The target is antibiotic biosynthesis monooxygenase from bacteria.

Target sequence: MIARLWRGWVRTTDRAAYVDYIERTGMAEYRRTPGNHGAWMLARDLEDGRTEIVTLSFWASRDAIRGFAGDDIERAVFYPDDDRYLVDRETTVTHYEVVADAG

Starting minibinder sequence: SSAYMPALRRVRRKAMDLVRRIRRMKAAGEDPAERDRLIPASMELIAEARAHLGGKAANEVRQLLNATFNEPQ

Predicted complex (target, then binder):
């Protein structure tokens, strides 16, 4: 199992709208991709007026991730209104081998 | 399978229709209400492509539609 992690930042005043937008775009696509084993969107409001967003998703294999992200799985996947919301973003993603879990 | 080519033709036709609608919206000044209709329609086509044609086709549709949304005026 492989974890896929991405970070981006939005204005805190946009947090609710961004979450709704990603639920209708990226999160919906995760649910429809074979080999996705779950996805979470995490948020942390910072003191500078930004909110840090993390998307954390779990995948059966690198081949399953290719079915979502394309051949270069290290590149982040973006949607049409990301530039409206994101004031900063990772353009690459981090993958981790899942080596243990508490069930 | 015999269902693959009809699905491919259908998805391609719908993609061209969406490209035209997105371009028309952009030429008309990027109405937010039309944008709010076109993004979900794009997600539905990506899902249809994935379900009938697989992940590679879904990725190609997503990339095409995203590029169309981001075309310079």
């Amino acid at each position: 199992m492989i974890a896929r992690l991405w970070r981006g930042w939005v204005r805190t005043t946009d947090r609710a709208a961004y979450v709704d937008y990603i639920e209708r775009t990226g999160m919906a696509e995760y649910r429809r991709t074979p080999g996705n084993h779950g996805a979470w969107m995490l948020a942390r409001d910072l003191e500078d007026g930004r909110t840090e967003i993390v998307t954390l998703s779990f995948w059966a294999s690198r081949d399953a991730i290719r079915g979502f992200a394309g051949d270069d799985i290290e590149r982040a996947v973006f949607y049409p209104d990301d530039d409206r919301y994101l004031v900063d973003r990772e353009t690459t993603v981090t993958h981790y081998e899942v080596v243990a879990d508490a069930g | 399978s015999s269902a693959y080519m009809p699905a491919l033709r259908r998805v391609r036709r719908k993609a061209m229709d969406l490209v035209r609608r997105i371009r028309r919206m952009k030429a008309a000044g990027e109405d937010p209400a039309e944008r709010d209709r076109l993004i979900p329609a794009s997600m539905e086509l990506i899902a249809e492509a994935r379900a009938h044609l697989g992940g590679k086709a879904a990725n190609e549709v997503r990339q095409l539609l995203n590029a169309t949304f981001n075309e310079p005026q």

All structures and binding effects described here come from computational prediction, and none has been measured.

Step 1 introduces R35H/I39W/R62D into the starting binder, where Arg35 and Ile39 touch target Pro80 and Asp81, and Arg62 forms a salt bridge with target Glu29. Predicted affinity is far lower, and the starting design is kept. The variant has no reliable pose. Repulsion between binder Asp62 and target Glu29 is one plausible cause.

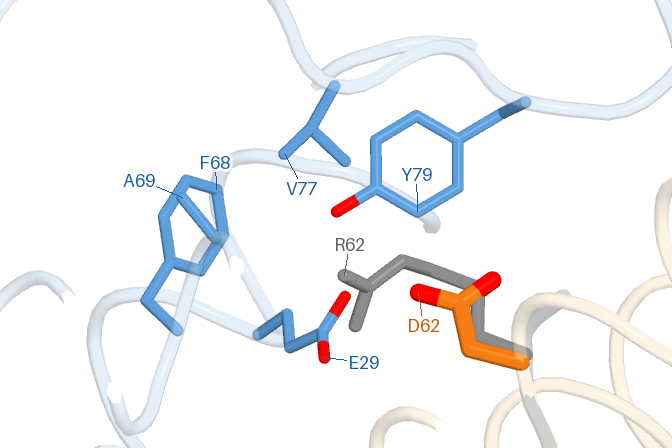
R62D overlaid on the starting pose near target Glu29, Phe68 and Tyr79, with the old side chain gray, the new one orange and target residues blue. In every panel, a dashed line is a polar contact in that particular model; the discussion ignores those that don't recur across predictions.

Step 2 makes D17E/G55P/N59Q. Binder Asp17 has no stable contact, while on helix 3 Gly55 grazes target Gly67 and Asn59 hydrogen-bonds to the backbone of target Arg66. Computed binding goes down, so the substitutions are dropped. Pro55 rests against target Gly67, and Gln59 bonds to the backbone of both target residues. These added contacts do not explain the decline.

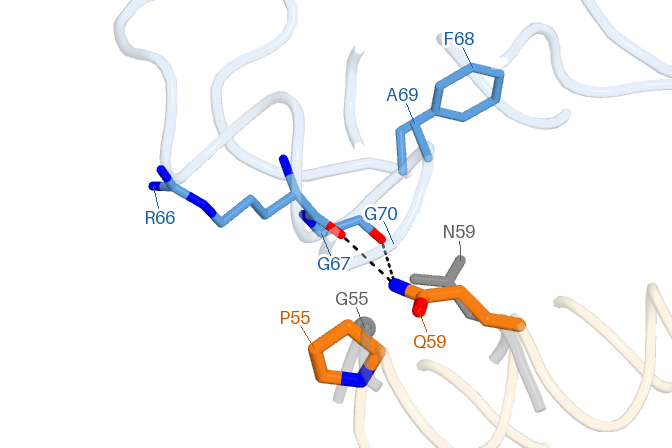
N59Q and G55P beside target Arg66 and Gly67.

In step 3, I39L/R50E/R62L replaces both binder arginines that pair with target Glu29, along with the isoleucine lying against target Pro80 and Asp81. The predicted effect is strongly negative, and the starting design stands. No dependable binding mode emerges, probably because Glu29 loses its positive partners and faces another carboxylate.

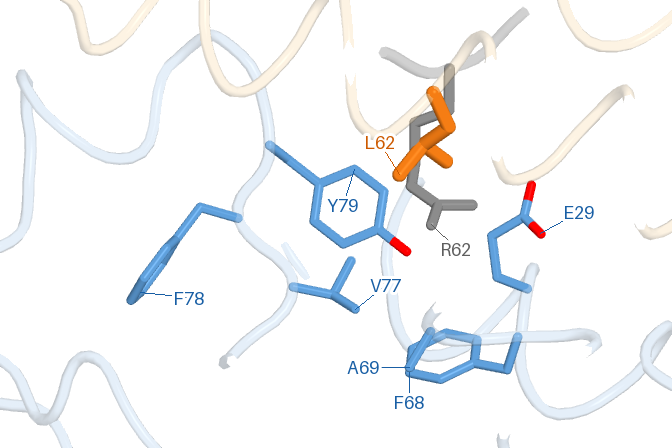
R62L with target Glu29, Val77 and Tyr79.

Step 4 tests E30D/K56D/N59Q. Neither Glu30, in a binder loop, nor Lys56, on helix 3, has a lasting contact; Asn59 bonds to the backbone of target Arg66. Predicted affinity is higher, making this the best design so far. Asp56 sits against target Gly70 and Asp71 and bonds to the latter's backbone despite their shared charge. Asp30 brushes target Arg84, and Gln59 makes only light contacts. Since N59Q also appears in step 2, the new hold on the target loop is a likelier source of the gain.

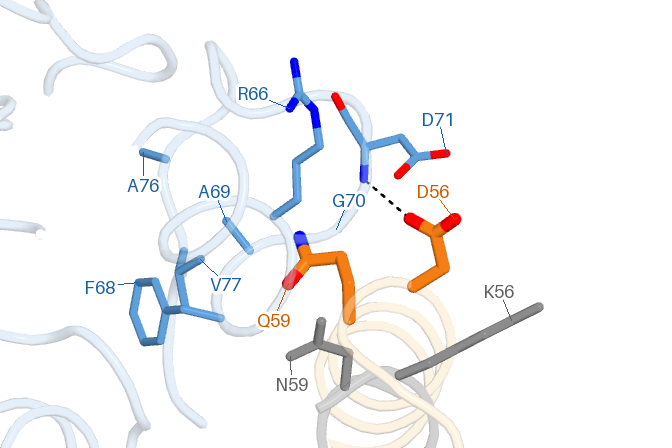
N59Q and K56D near target Arg66, Gly70 and Asp71.

Step 5 applies R50N/Q59F to this design. Arg50, on binder helix 2, pairs with target Glu29 and hydrogen-bonds to target Thr33, while Gln59 skims target Ala69, Ala76 and Val77. Computed binding goes down sharply, and neither substitution is retained. Asn50 bonds to the backbone of target Gly67, and Phe59 leans on target Arg75. The short, neutral asparagine probably cannot make up for the lost salt bridge.

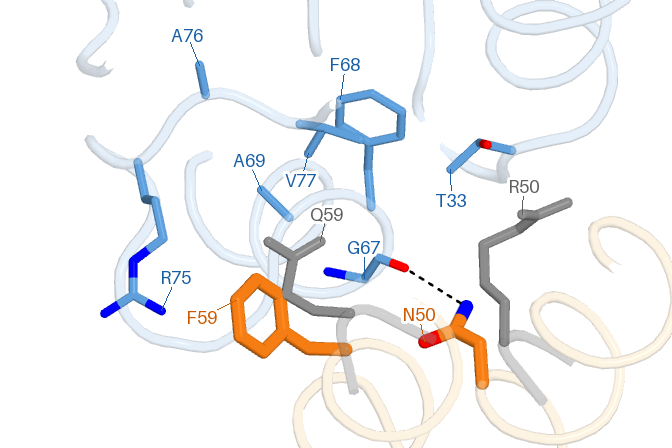
R50N and Q59F with target Thr33, Gly67 and Arg75.

With R50Y/Q59N/R62P, step 6 alters the binder's lightly engaged Gln59 and both partners of target Glu29. Predicted affinity is much lower, and the variant is discarded. It cannot be placed reliably on the target. Besides removing positive charge, the substitutions put a proline into helix 3, which may distort it.

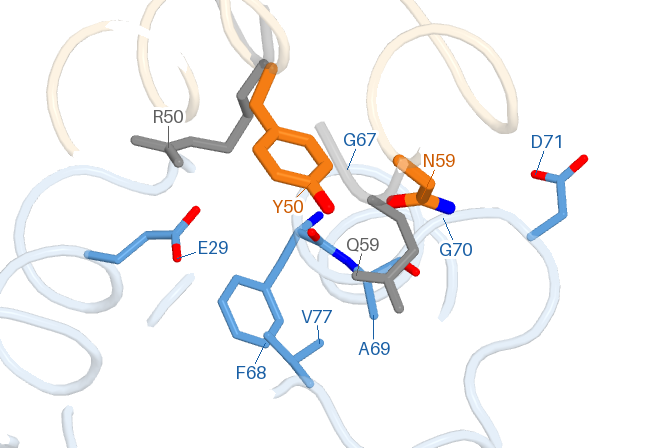
R50Y and Q59N overlaid on the earlier pose near target Glu29, Gly67 and Val77.

Step 7 makes Q59R/R62E/N70G along binder helix 3. Gln59 grazes target Val77, Arg62 holds target Glu29 and the Phe68 backbone, and Asn70 bonds to the backbone of target Pro80. The predicted effect is strongly negative, so nothing carries forward. Glu62 contacts target Phe78 instead, Arg59 lies near the similarly charged target Arg75, and Gly70 has no stable contact. Poorer charge pairing and lost hydrogen bonds may both contribute.

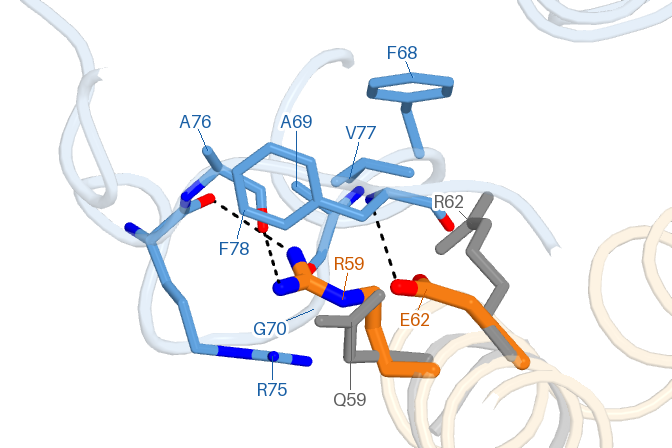
Q59R and R62E near target Phe68, Arg75 and Phe78.

Step 8, R35Y/R50I, exchanges the helix 2 arginines that pair with target Asp81 and Glu29, respectively. Computed binding goes far down, and both arginines stay. In the variant, Tyr35 hydrogen-bonds to Asp81 and Ile50 touches Glu29. Neutral contacts appear to be poor replacements for salt bridges to these acidic target residues.

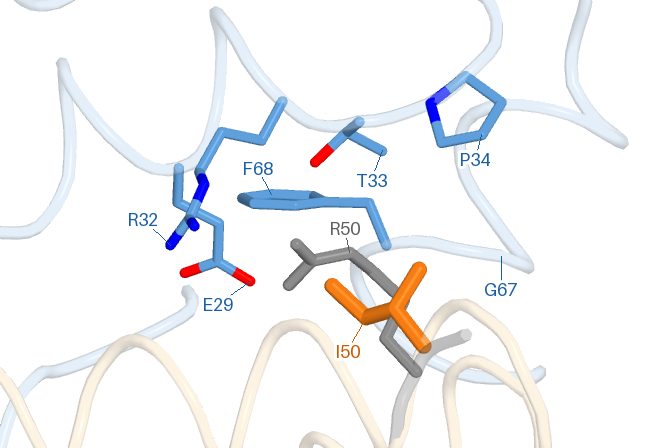
R50I with target Glu29, Arg32 and Thr33.

Step 9 combines R35Y/E44T/Q59E. Binder Arg35 pairs with target Asp81 and Glu44 with target Arg32, while Gln59 brushes target Ala69 and Val77. Predicted affinity is lower, and the set is rejected. Tyr35 settles against target Tyr21, Pro80 and Asp81, but both salt bridges disappear, and Thr44 and Glu59 make only glancing contacts. The milder loss than in step 8 suggests that keeping Arg50 matters.

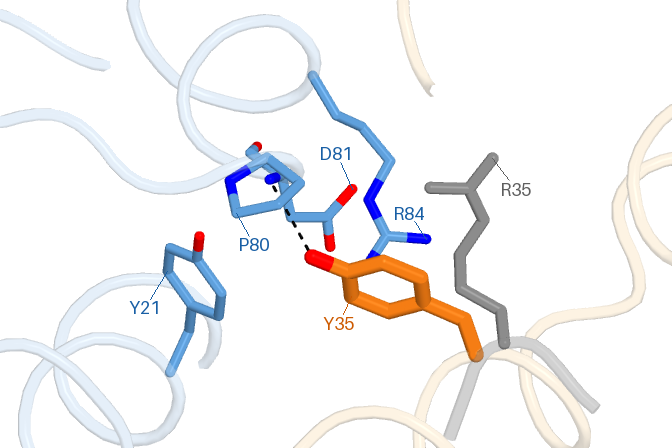
R35Y among target Tyr21, Pro80, Asp81 and Arg84.

In step 10, R35Y/R50I/Q59H again replaces the partners of target Asp81 and Glu29, this time along with the binder's loosely placed Gln59. A large negative effect is predicted, leaving the step 4 design in place. His59 hydrogen-bonds to target Arg75, and Tyr35 and Ile50 still touch the acidic residues. The new bond apparently cannot offset the missing salt bridges.

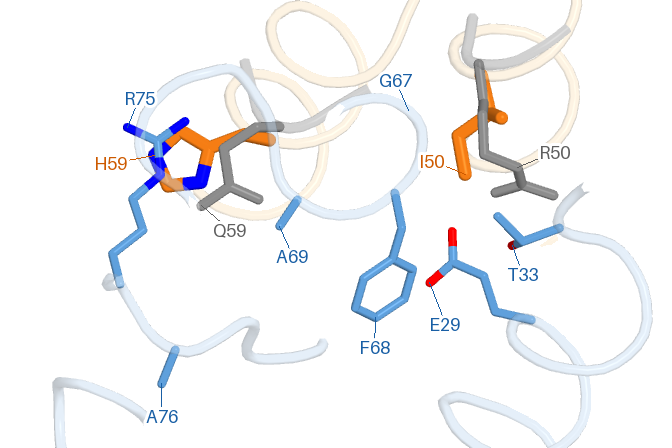
R50I and Q59H near target Glu29, Thr33 and Arg75.

Step 11 introduces R24E/K26L/R37E on binder helices 1 and 2, where none of the original residues touches the target consistently. Computed binding goes up, and this becomes the best design so far. The new residues also lack stable contacts, so the interface offers no explanation. A reduction in the binder's considerable positive charge might ease repulsion within its own helices.

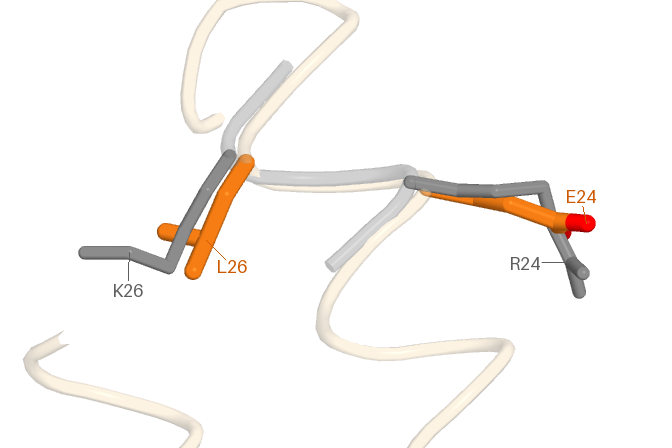
R24E and K26L on the binder, with no target residue close enough to draw.

Step 12 tests E44R/R62Q/N66F. Binder Glu44 and Arg62 pair with target Arg32 and Glu29, and Asn66 bonds to the backbone of target Phe78 while touching Tyr79 and Pro80. Predicted affinity is far lower, so the step 11 design is kept. The variant's pose is uncertain. Likely liabilities are an arginine facing target Arg32, a neutral residue at position 62 and a phenyl ring unable to replace asparagine's hydrogen bond.

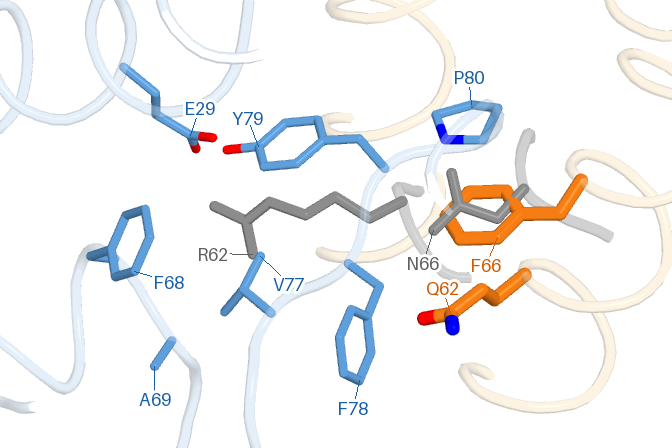
N66F and R62Q with target Glu29, Phe78 and Pro80.

Step 13 makes E44H/D56P/R62K, at binder positions that engage target Arg32, Asp71 and Glu29, respectively. The predicted effect is again strongly negative, and the substitutions are dropped. Lys62 preserves the salt bridge and the bond to the target Phe68 backbone, whereas His44 and Pro56 lose their hold on the target. Those losses may account for the result, although a cost from lysine cannot be excluded.

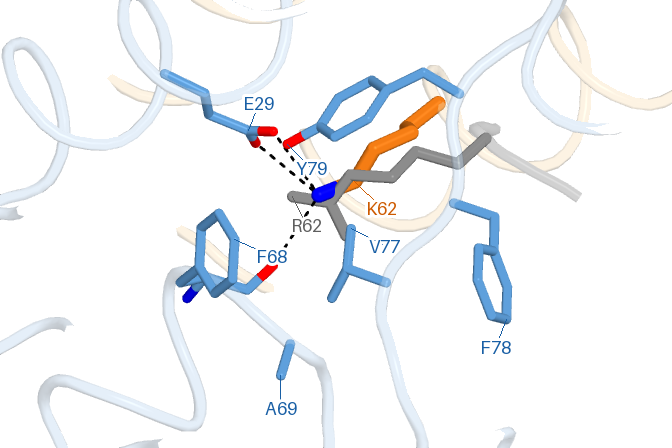
R62K beside target Glu29, Phe68 and Val77.

In step 14, R50H/Q59E replaces the binder arginine spanning target Glu29, Thr33 and Gly67, and the glutamine skimming target Ala69 and Val77. Computed binding goes down steeply, and the variant is set aside. His50 reaches Thr33 and Gly67 but not Glu29, Glu59 remains marginal, and binder Glu44 loses its pairing with target Arg32. As in step 5, missing salt bridges are the probable cause.

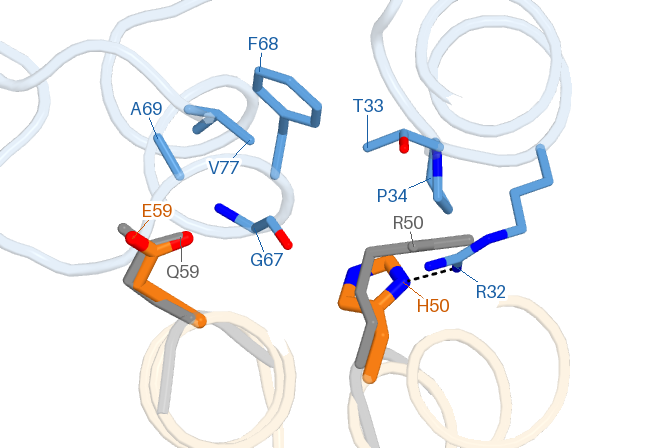
R50H and Q59E near target Thr33, Gly67 and Ala69.

Step 15 applies P6R/D56N. Pro6, on binder helix 1, has no persistent contact, and Asp56 lies against target Gly70 and Asp71. Predicted affinity is essentially unchanged, and the step 11 design remains the best design so far. Asn56 keeps the backbone bond to Asp71 and adds one to its side chain, while Arg6 stays unengaged. This suggests that position 56 does not need a negative charge.

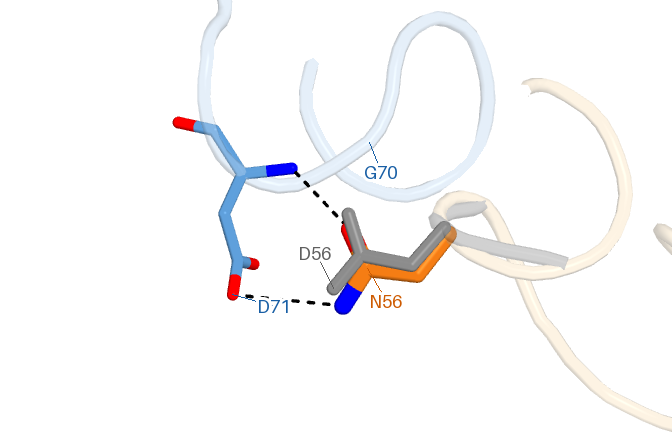
D56N with target Gly70 and Asp71.

Step 16 introduces M43L/R62S/N66Q. Binder Met43 rests on target Thr25 and Tyr79, Arg62 pairs with target Glu29, and Asn66 bonds to the target Phe78 backbone. The predicted effect is large and negative, so none is adopted. Leu43 keeps methionine's contacts, and Gln66 stays against the target loop while Ser62 takes over the bond to Phe78. Serine does not reach Glu29, which seems the most likely reason for the loss.

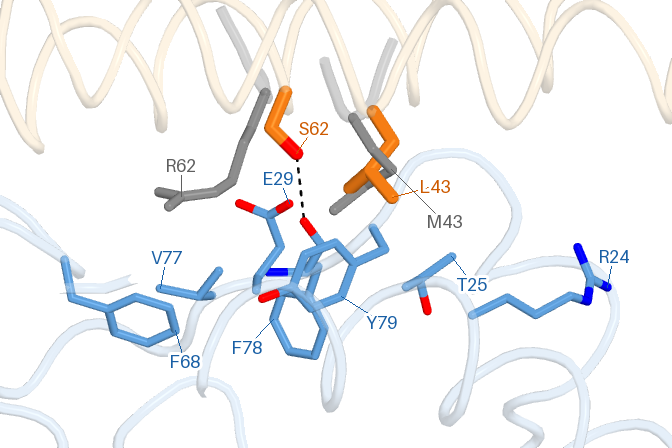
M43L and R62S near target Thr25, Glu29, Phe78 and Tyr79.

Step 17 makes R20P/S42N on binder helices 1 and 2, where neither Arg20 nor Ser42 has a stable target contact. Predicted affinity is higher, and both substitutions are kept. The new residues make no lasting contact either, but binder Asp36 gains a salt bridge with target Arg24, and Ile39 trades target Pro80 for Tyr21. A small shift of helix 2 may be responsible, though neither substitution can be credited alone.

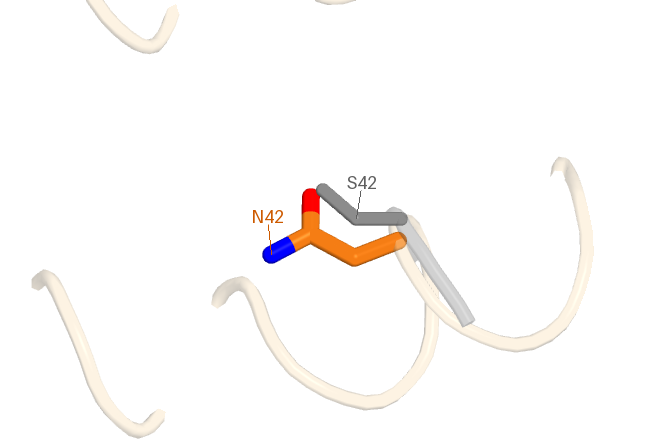
S42N on the binder, with no target residue near enough to show.

The best design overall carries R20P/R24E/K26L/E30D/R37E/S42N/K56D/N59Q. Its predicted affinity is far higher than that of the starting design, and its interface is modelled with confidence.

Final sequence: SSAYMPALRRVRRKAMDLVPRIREMLAAGDDPAERDELIPANMELIAEARAHLGGDAAQEVRQLLNATFNEPQ

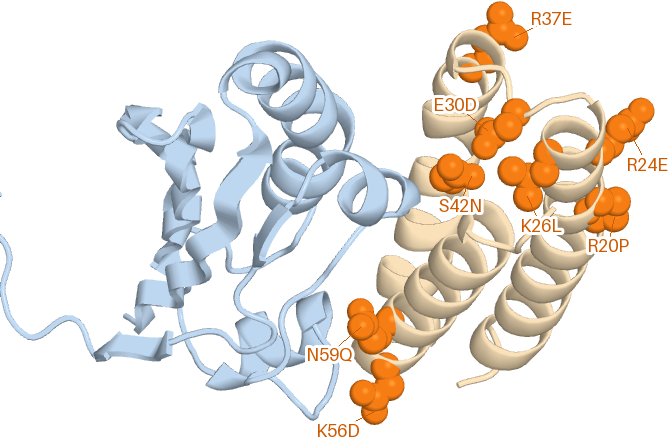
The whole final complex, with the target pale blue, the binder pale orange and side chains that differ from the start as orange spheres.

The predictions favor a binder that presents helices 2 and 3, with Arg50 and Arg62 converging on target Glu29. Every variant that replaces either arginine has far lower predicted affinity, although each carries other substitutions too. Around this center, the model pairs complementary charges: binder Arg35 with target Asp81, and binder Asp30, Asp36 and Glu44 with target Arg84, Arg24 and Arg32, respectively.

Short polar side chains at binder positions 56, 66 and 70 suit the backbone of the target loops at Asp71, Phe78 and Pro80. Hydrophobic residues at binder positions 39, 43, 46 and 69 cover target Tyr21, Thr25, Tyr79 and Pro80. The predictions argue against neutralizing or reversing the charges at binder positions 35, 44, 50 and 62, and against relying on new contacts from position 59 to compensate. They favor keeping those salt bridges intact while adjusting the rim of the interface and trimming positive charge outside it.